Interviewer: The target is a phage protein from Lactobacillaceae: MKNNSGADKMFNYSTYQTLPDALTFEQALALYNQIHIPEAENDADFNELWQDVVRSAVTYVADRNQWQLMTTTEKAAFDHRRTLDHNSYMATVVALGRYCNRQWQVDWLPLLGTPEQNRKRFGDFAGYLVLFGNLAAR

The starting antibody Fv, numbered sequentially along each chain, is: VH: EVQLEESGGGLVTPGGSLRLSCAASGYDFDSYFSSWVRQTPEKRLEWVAFIFSDGLLTSYPDTVKGRFTISRDDAKNTLYLQMSSLQSEDTAMYYCTRDTLYSARYWGRGTTLTVSS VL: QAVVTQESALTTSPGETVTLTCRSSTGAVTEGHNANWVQEKPDHLFTGLIGAANRRFAGVPVRFSGSLIGGKAALTITGAQTEDEAIYFCALRYDNRRVFGGGTKLTVL

The predicted pose of the binder on its target:
Amino acid sequence: MKNNSGADKMFNYSTYQTLPDALTFEQALALYNQIHIPEAENDADFNELWQDVVRSAVTYVADRNQWQLMTTTEKAAFDHRRTLDHNSYMATVVALGRYCNRQWQVDWLPLLGTPEQNRKRFGDFAGYLVLFGNLAAR
Amino acid sequence: EVQLEESGGGLVTPGGSLRLSCAASGYDFDSYFSSWVRQTPEKRLEWVAFIFSDGLLTSYPDTVKGRFTISRDDAKNTLYLQMSSLQSEDTAMYYCTRDTLYSARYWGRGTTLTVSS
Amino acid sequence: QAVVTQESALTTSPGETVTLTCRSSTGAVTEGHNANWVQEKPDHLFTGLIGAANRRFAGVPVRFSGSLIGGKAALTITGAQTEDEAIYFCALRYDNRRVFGGGTKLTVL
Repeated sequence: MKNNSGADKMFNYSTYQTLPDALTFEQALALYNQIHIPEAENDADFNELWQDVVRSAVTYVADRNQWQLMTTTEKAAFDHRRTLDHNSYMATVVALGRYCNRQWQVDWLPLLGTPEQNRKRFGDFAGYLVLFGNLAAR
Repeated sequence: EVQLEESGGGLVTPGGSLRLSCAASGYDFDSYFSSWVRQTPEKRLEWVAFIFSDGLLTSYPDTVKGRFTISRDDAKNTLYLQMSSLQSEDTAMYYCTRDTLYSARYWGRGTTLTVSS
Repeated sequence: QAVVTQESALTTSPGETVTLTCRSSTGAVTEGHNANWVQEKPDHLFTGLIGAANRRFAGVPVRFSGSLIGGKAALTITGAQTEDEAIYFCALRYDNRRVFGGGTKLTVL
């Protein structure tokens, strides 16, 4: 049984860019292709879980973009919301990764690592997902 | 077929404690978020707890925060709601739901909690 | 605390189009509110219909659609049927919290 009491912890985003393990464009593209296998195209659970990933990524990227325009005081106040949306996004990615591994024995989560140790890599992937969606819309 | 079956409801006096259980089947429980929602005798729906699929993040409204604890046991495909310091206002039908970030598409049939002297 | 408001009751006839609305006390309902629509039928049978304001769940009849219009979330039933007689709840997300409206009892005569 899991007990969880960490819902309100706040990450300090002022030091975020100095975190190690940035995700490159080539790595993001490789990850995207490993997620989108042919078996997933008509799988209802995959489609539902993927929609969670995409929507939460868009929400987080919007937070990140707004944060860049803020003063130091505003950033400190906004870090709570940014933390919540970042955590929600990472949880959707982990959920999808666990599903893909159980369903098809495809284990792509290690390319990102873990939410606790690789918060920046997960955030970078959200940025790339928004970029990929914009390119596909063309 | 997605199925959710709540149990553990009953009659409790004010100040008492009770644990609700929700047995999940027909889907990959580990991959989904879960909630408890209650319907009061006045027919209002109230969200009372939310838990992420990894179990690390939970959320509660102020009305139950500190008194209710949501938890999950992925090995048993079971969701729990531990309730303490129960009051008459907690009287309701309690439902568990299978959630995504967007939705509570699947609901159980509910279990009744009555808090009365 | 946010209050979510719905019509208390609506009456329609088979074949008619009816729209239920969902309003937030905090202002316009946006995509960030993640509007959900849930149907309650006798006896306490709850089923989700719509998530993310406009995403119909698989298996939900196509006559149900969701939208954001006029600063409100809306559930439209195009060509209502007698089995659509039910109570419809909307729920709006505020951060990690979810608030339900009071429900709309739809009668189909």

Designer: Every structure and binding outcome here is a computed prediction, with no laboratory measurement behind it.

Interviewer: Is heavy-chain D54L harmful or helpful?

Designer: Very harmful, the prediction says. In CDR-H2, D54 only grazes target R98, yet with leucine no reliable complex emerges. The negative charge may matter near that arginine, but so faint a contact hardly explains the drop.

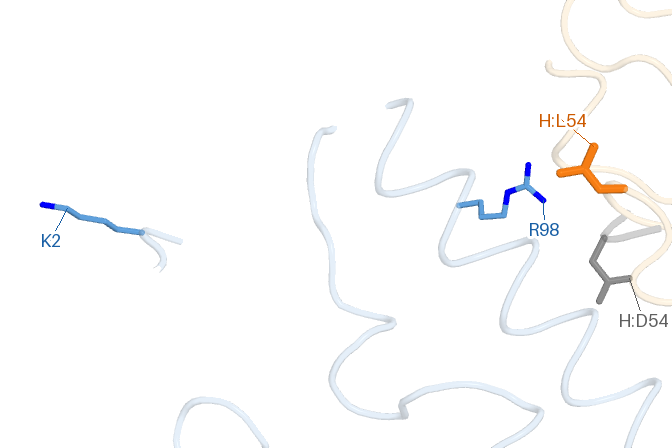
Heavy-chain D54L with target K2 and R98, showing the old side chain in gray, the new in orange and target residues in blue. These views use one predicted model apiece and draw its polar contacts as dashes; some don't hold up in repeat predictions, and the text doesn't count them.

Interviewer: Gain, loss or no change from heavy-chain T100R with Y102R?

Designer: A large predicted loss. In CDR-H3, T100 rests against target E48 and D52, and Y102 against target D52 and R55. Arginines might seem suited to those acids, but the variant has no dependable pose. Crowding or repulsion from target R55 could be responsible.

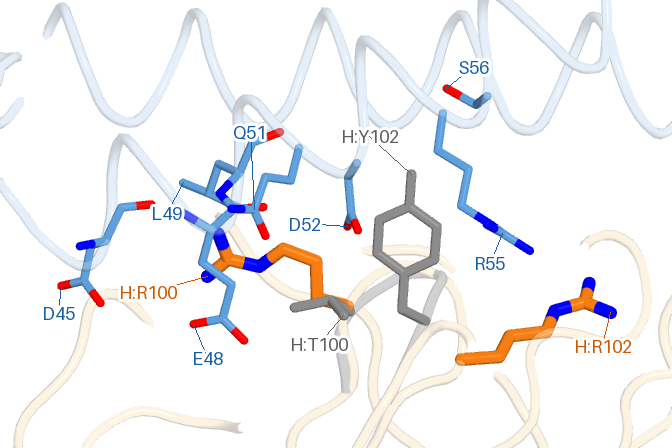
Heavy-chain T100R and Y102R, overlaid on the earlier pose, with target E48, D52 and R55.

Interviewer: Does heavy-chain D54T with T100L improve binding, or is it a liability?

Designer: It's a serious predicted liability, again without a trustworthy pose. Leucine removes a hydroxyl beside target E48 and D52, and the aspartate near target R98 goes too. Either could be the cause. The starting design remains the incumbent.

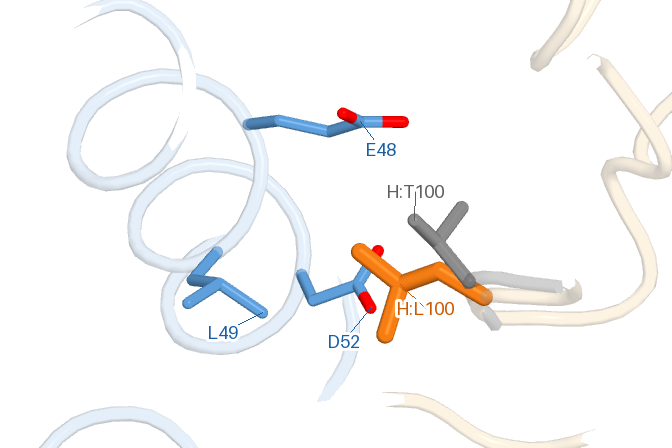
Heavy-chain T100L, overlaid on the earlier pose, with target E48, L49 and D52.

Interviewer: Does light-chain N96Y harm or help?

Designer: It helps, in the prediction. In CDR-L3, asparagine packs only against target L84. Tyrosine keeps that, reaches target S88, and hydrogen-bonds to both D85 and S88. A ring bearing a hydroxyl seems to suit this partly greasy, partly polar patch. The variant becomes the incumbent.

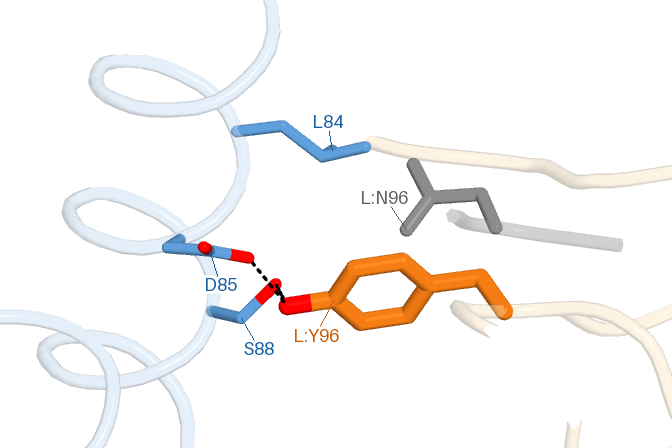
Light-chain N96Y with target L84, D85 and S88.

Interviewer: Gain, loss or no change from light-chain D95N?

Designer: No real change is predicted. This CDR-L3 residue trades its salt bridge to target R81 for a hydrogen bond, so a neutral polar partner apparently suffices. The incumbent keeps D95.

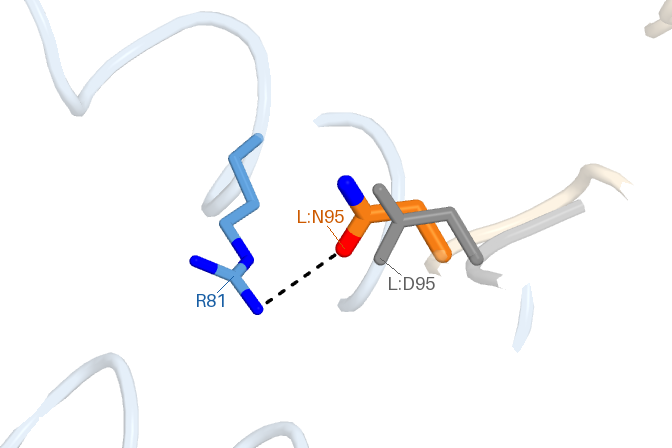
Light-chain D95N with target R81.

Interviewer: Is heavy-chain L101F an improvement or a liability?

Designer: A major liability, as modelled. This CDR-H3 leucine lies against target T92 while its backbone hydrogen-bonds to target D52. Phenylalanine leaves no convincing pose, perhaps because its rigid ring is too big for the space.

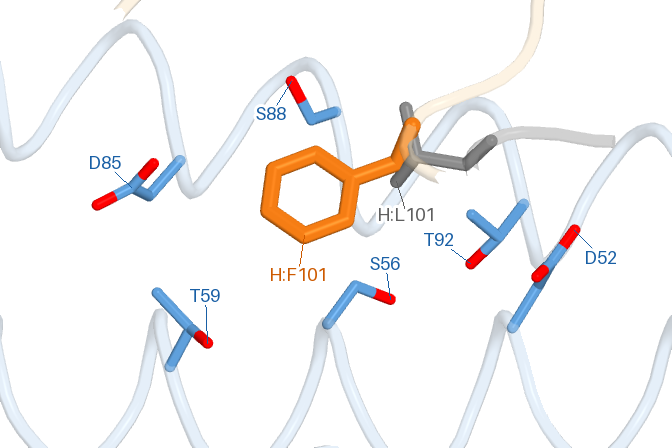
Heavy-chain L101F with target D52, S56, S88 and T92.

Interviewer: Are heavy-chain S31I and light-chain A53T together harmful or helpful?

Designer: Very helpful, by prediction, and both join the incumbent. In CDR-H1, serine merely brushes target L49, A95, R98 and Y99, whereas isoleucine packs against them all, plausibly filling a largely hydrophobic patch. Light-chain position 53, in CDR-L2, makes no lasting contact either way. That points toward isoleucine, though neither edit appears alone.

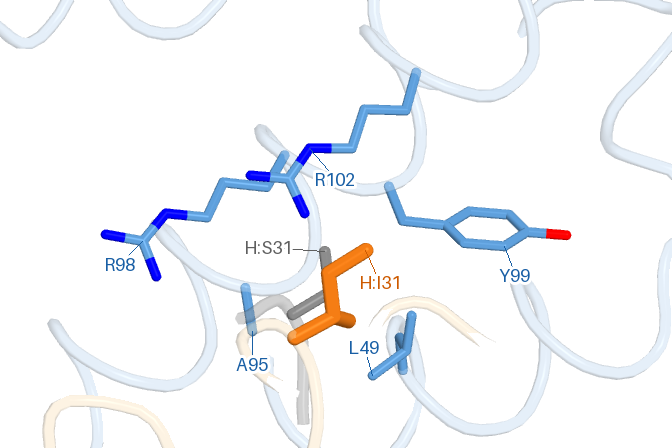
Heavy-chain S31I with target L49, A95, R98 and Y99.

Interviewer: Gain, loss or no change from heavy-chain D30R with light-chain Y96H?

Designer: A predicted loss. In CDR-H1, D30 forms a salt bridge with target R102; arginine puts a like charge there, though the backbone bond to target R98 survives. Histidine retains the contacts with target L84 and D85 but lets go of S88. Both edits could contribute.

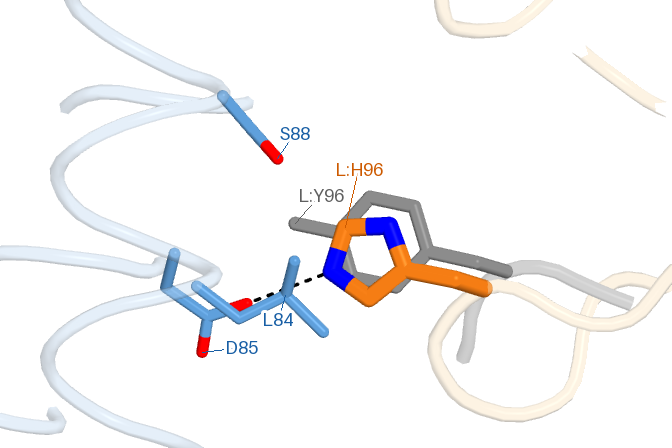
Light-chain Y96H with target L84, D85 and S88.

Interviewer: Does light-chain R55L with F57H improve binding, or is it a liability?

Designer: Neither; it's predicted to be neutral. In CDR-L2, leucine still touches target Q51 but gives up arginine's hydrogen bond, while histidine replaces packing on target E48 with a hydrogen bond. These may cancel, or both positions may be tolerant. The incumbent stands.

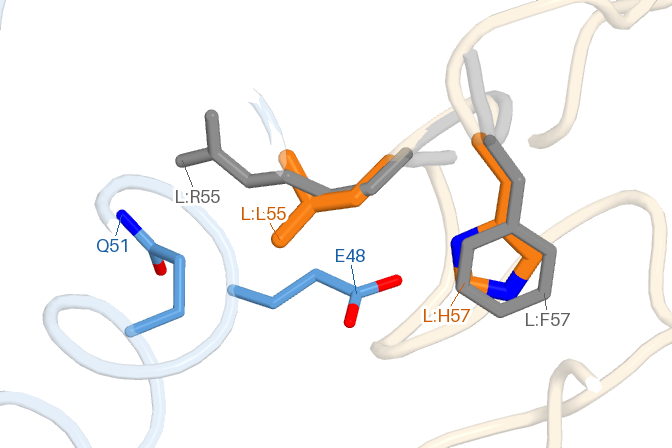
Light-chain R55L and F57H with target E48 and Q51.

Interviewer: Is heavy-chain Y32H harmful or helpful?

Designer: Harmful, according to the prediction. Either ring at this CDR-H1 position meets target L49, but CDR-H3 loses contacts: T100's hydrogen bond to target D52, and Y102's packing on target D52 and S56. Tyrosine may help position that neighboring loop.

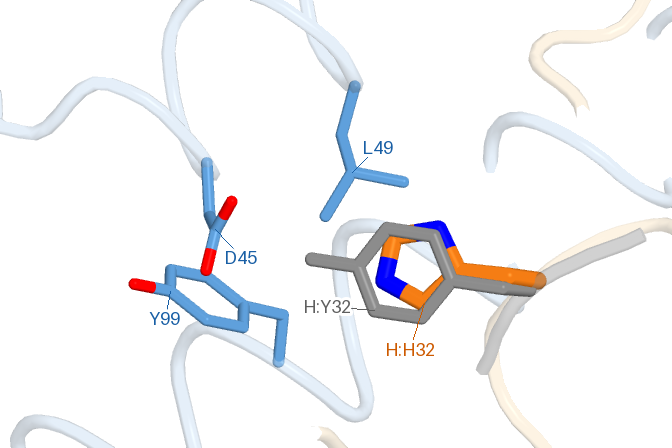
Heavy-chain Y32H with target D45, L49 and Y99.

Interviewer: Gain, loss or no change from heavy-chain D28T with L101A?

Designer: A steep predicted loss, with no credible pose. D28, in CDR-H1, only skims target R102 in the incumbent, so I suspect alanine, which removes most of the side chain facing target T92. The pairing leaves that uncertain.

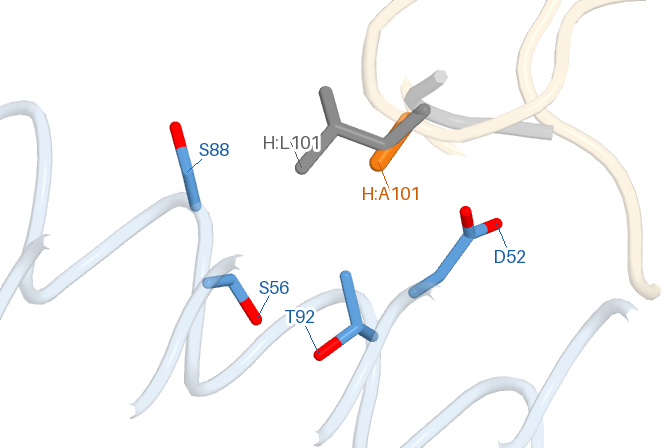
Heavy-chain L101A with target D52, S56, S88 and T92.

Interviewer: Does heavy-chain S53N with Y102G improve binding, or is it a liability?

Designer: It improves predicted binding, and both edits are kept. In CDR-H2, serine scarcely reaches target A91, but asparagine hydrogen-bonds to its backbone. Glycine sheds tyrosine's side-chain contacts with target D52, R55 and S56 while preserving the backbone bond to D52. Heavy-chain F33 gains packing on target A91 and T92, though I31 leaves target L49. The binder may be settling differently, and I can't divide the credit.

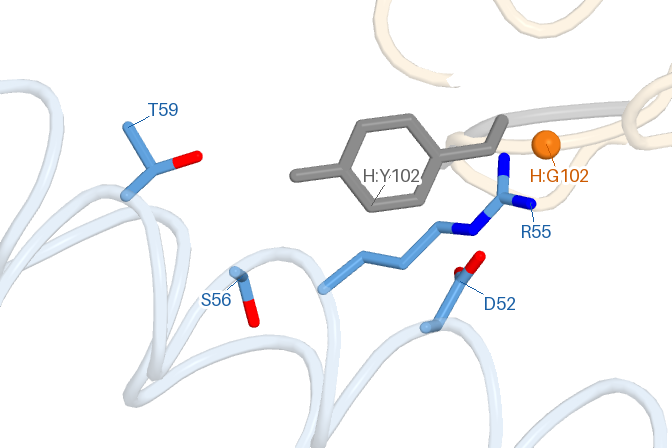
Heavy-chain Y102G with target D52, R55 and S56.

Interviewer: Do heavy-chain D30E and S103R harm or help?

Designer: They harm predicted binding. Glutamate keeps the charge yet loses the salt bridge to target R102, suggesting length matters. In CDR-H3, serine hydrogen-bonds to target E48. Arginine bonds to that residue's backbone and pairs with target D52, but approaches positively charged target R55, and heavy-chain G102's backbone bond to D52 disappears. The new salt bridge apparently doesn't compensate.

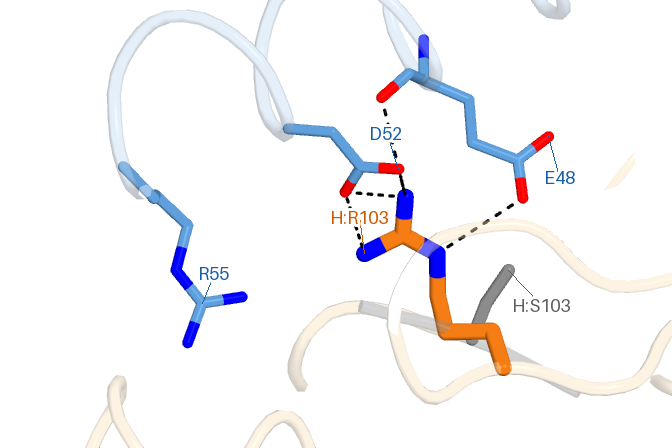
Heavy-chain S103R with target E48, D52 and R55.

Interviewer: Gain, loss or no change from heavy-chain L101I with light-chain F57L?

Designer: Essentially no predicted change, so the incumbent stays. Isoleucine reproduces leucine's contacts with target D52 and T92, consistent with a site that needs this size. Light-chain L57 sits more firmly against target E48 than phenylalanine does, without evident benefit.

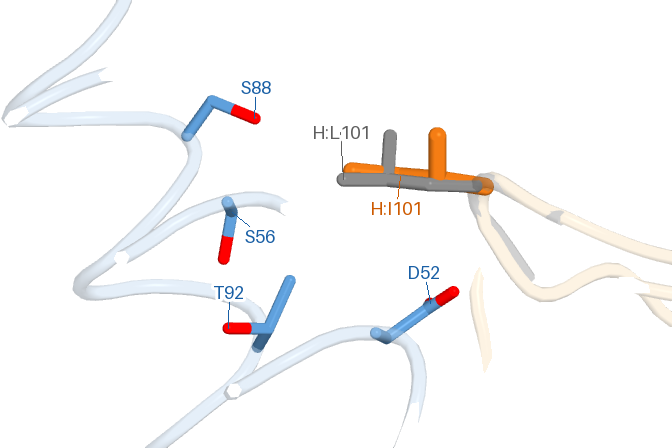
Heavy-chain L101I with target D52, S56, S88 and T92.

Interviewer: Which design is best overall?

Designer: The one carrying heavy-chain S31I, S53N and Y102G with light-chain A53T and N96Y. It is predicted to bind far better than the start, with a confidently modelled interface.

Its sequence is: VH: EVQLEESGGGLVTPGGSLRLSCAASGYDFDIYFSSWVRQTPEKRLEWVAFIFNDGLLTSYPDTVKGRFTISRDDAKNTLYLQMSSLQSEDTAMYYCTRDTLGSARYWGRGTTLTVSS VL: QAVVTQESALTTSPGETVTLTCRSSTGAVTEGHNANWVQEKPDHLFTGLIGATNRRFAGVPVRFSGSLIGGKAALTITGAQTEDEAIYFCALRYDYRRVFGGGTKLTVL

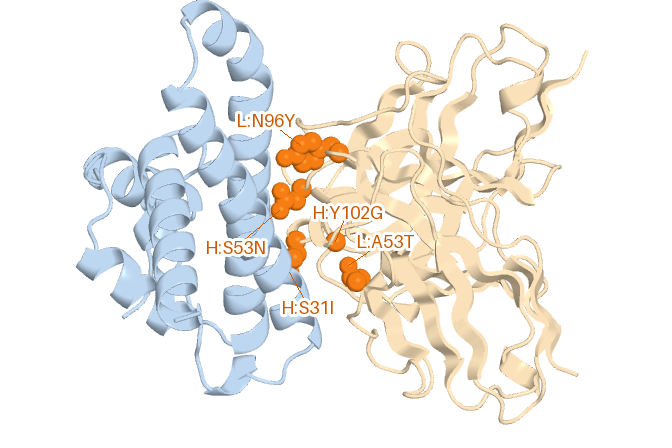
The final complex, with the target pale blue, the binder pale orange and side chains differing from the start as orange spheres.

Interviewer: What does this target want from a binder?

Designer: The predictions favor fitted hydrophobic side chains against its helices: leucine or isoleucine at heavy-chain 101 against target T92, tyrosine at 32 against target L49, and probably isoleucine at 31 against target A95, R98 and Y99. The clearest single gain is tyrosine at light-chain 96, spanning target L84, D85 and S88.

Around these, they favor heavy-chain D30 facing target R102, D54 retained, small hydroxyl side chains at 100 and 103 beside target E48, and CDR-H3 backbone bonds to target D52. Heavy-chain N53 and G102 are supported as a pair, while light-chain 55, 57 and 95 look more forgiving.

They argue against phenylalanine at heavy-chain 101, histidine at 32 and leucine at 54. On the evidence of paired edits, they also discourage shrinking 101, replacing D30, or adding CDR-H3 arginines where the target's acids sit beside its own R55.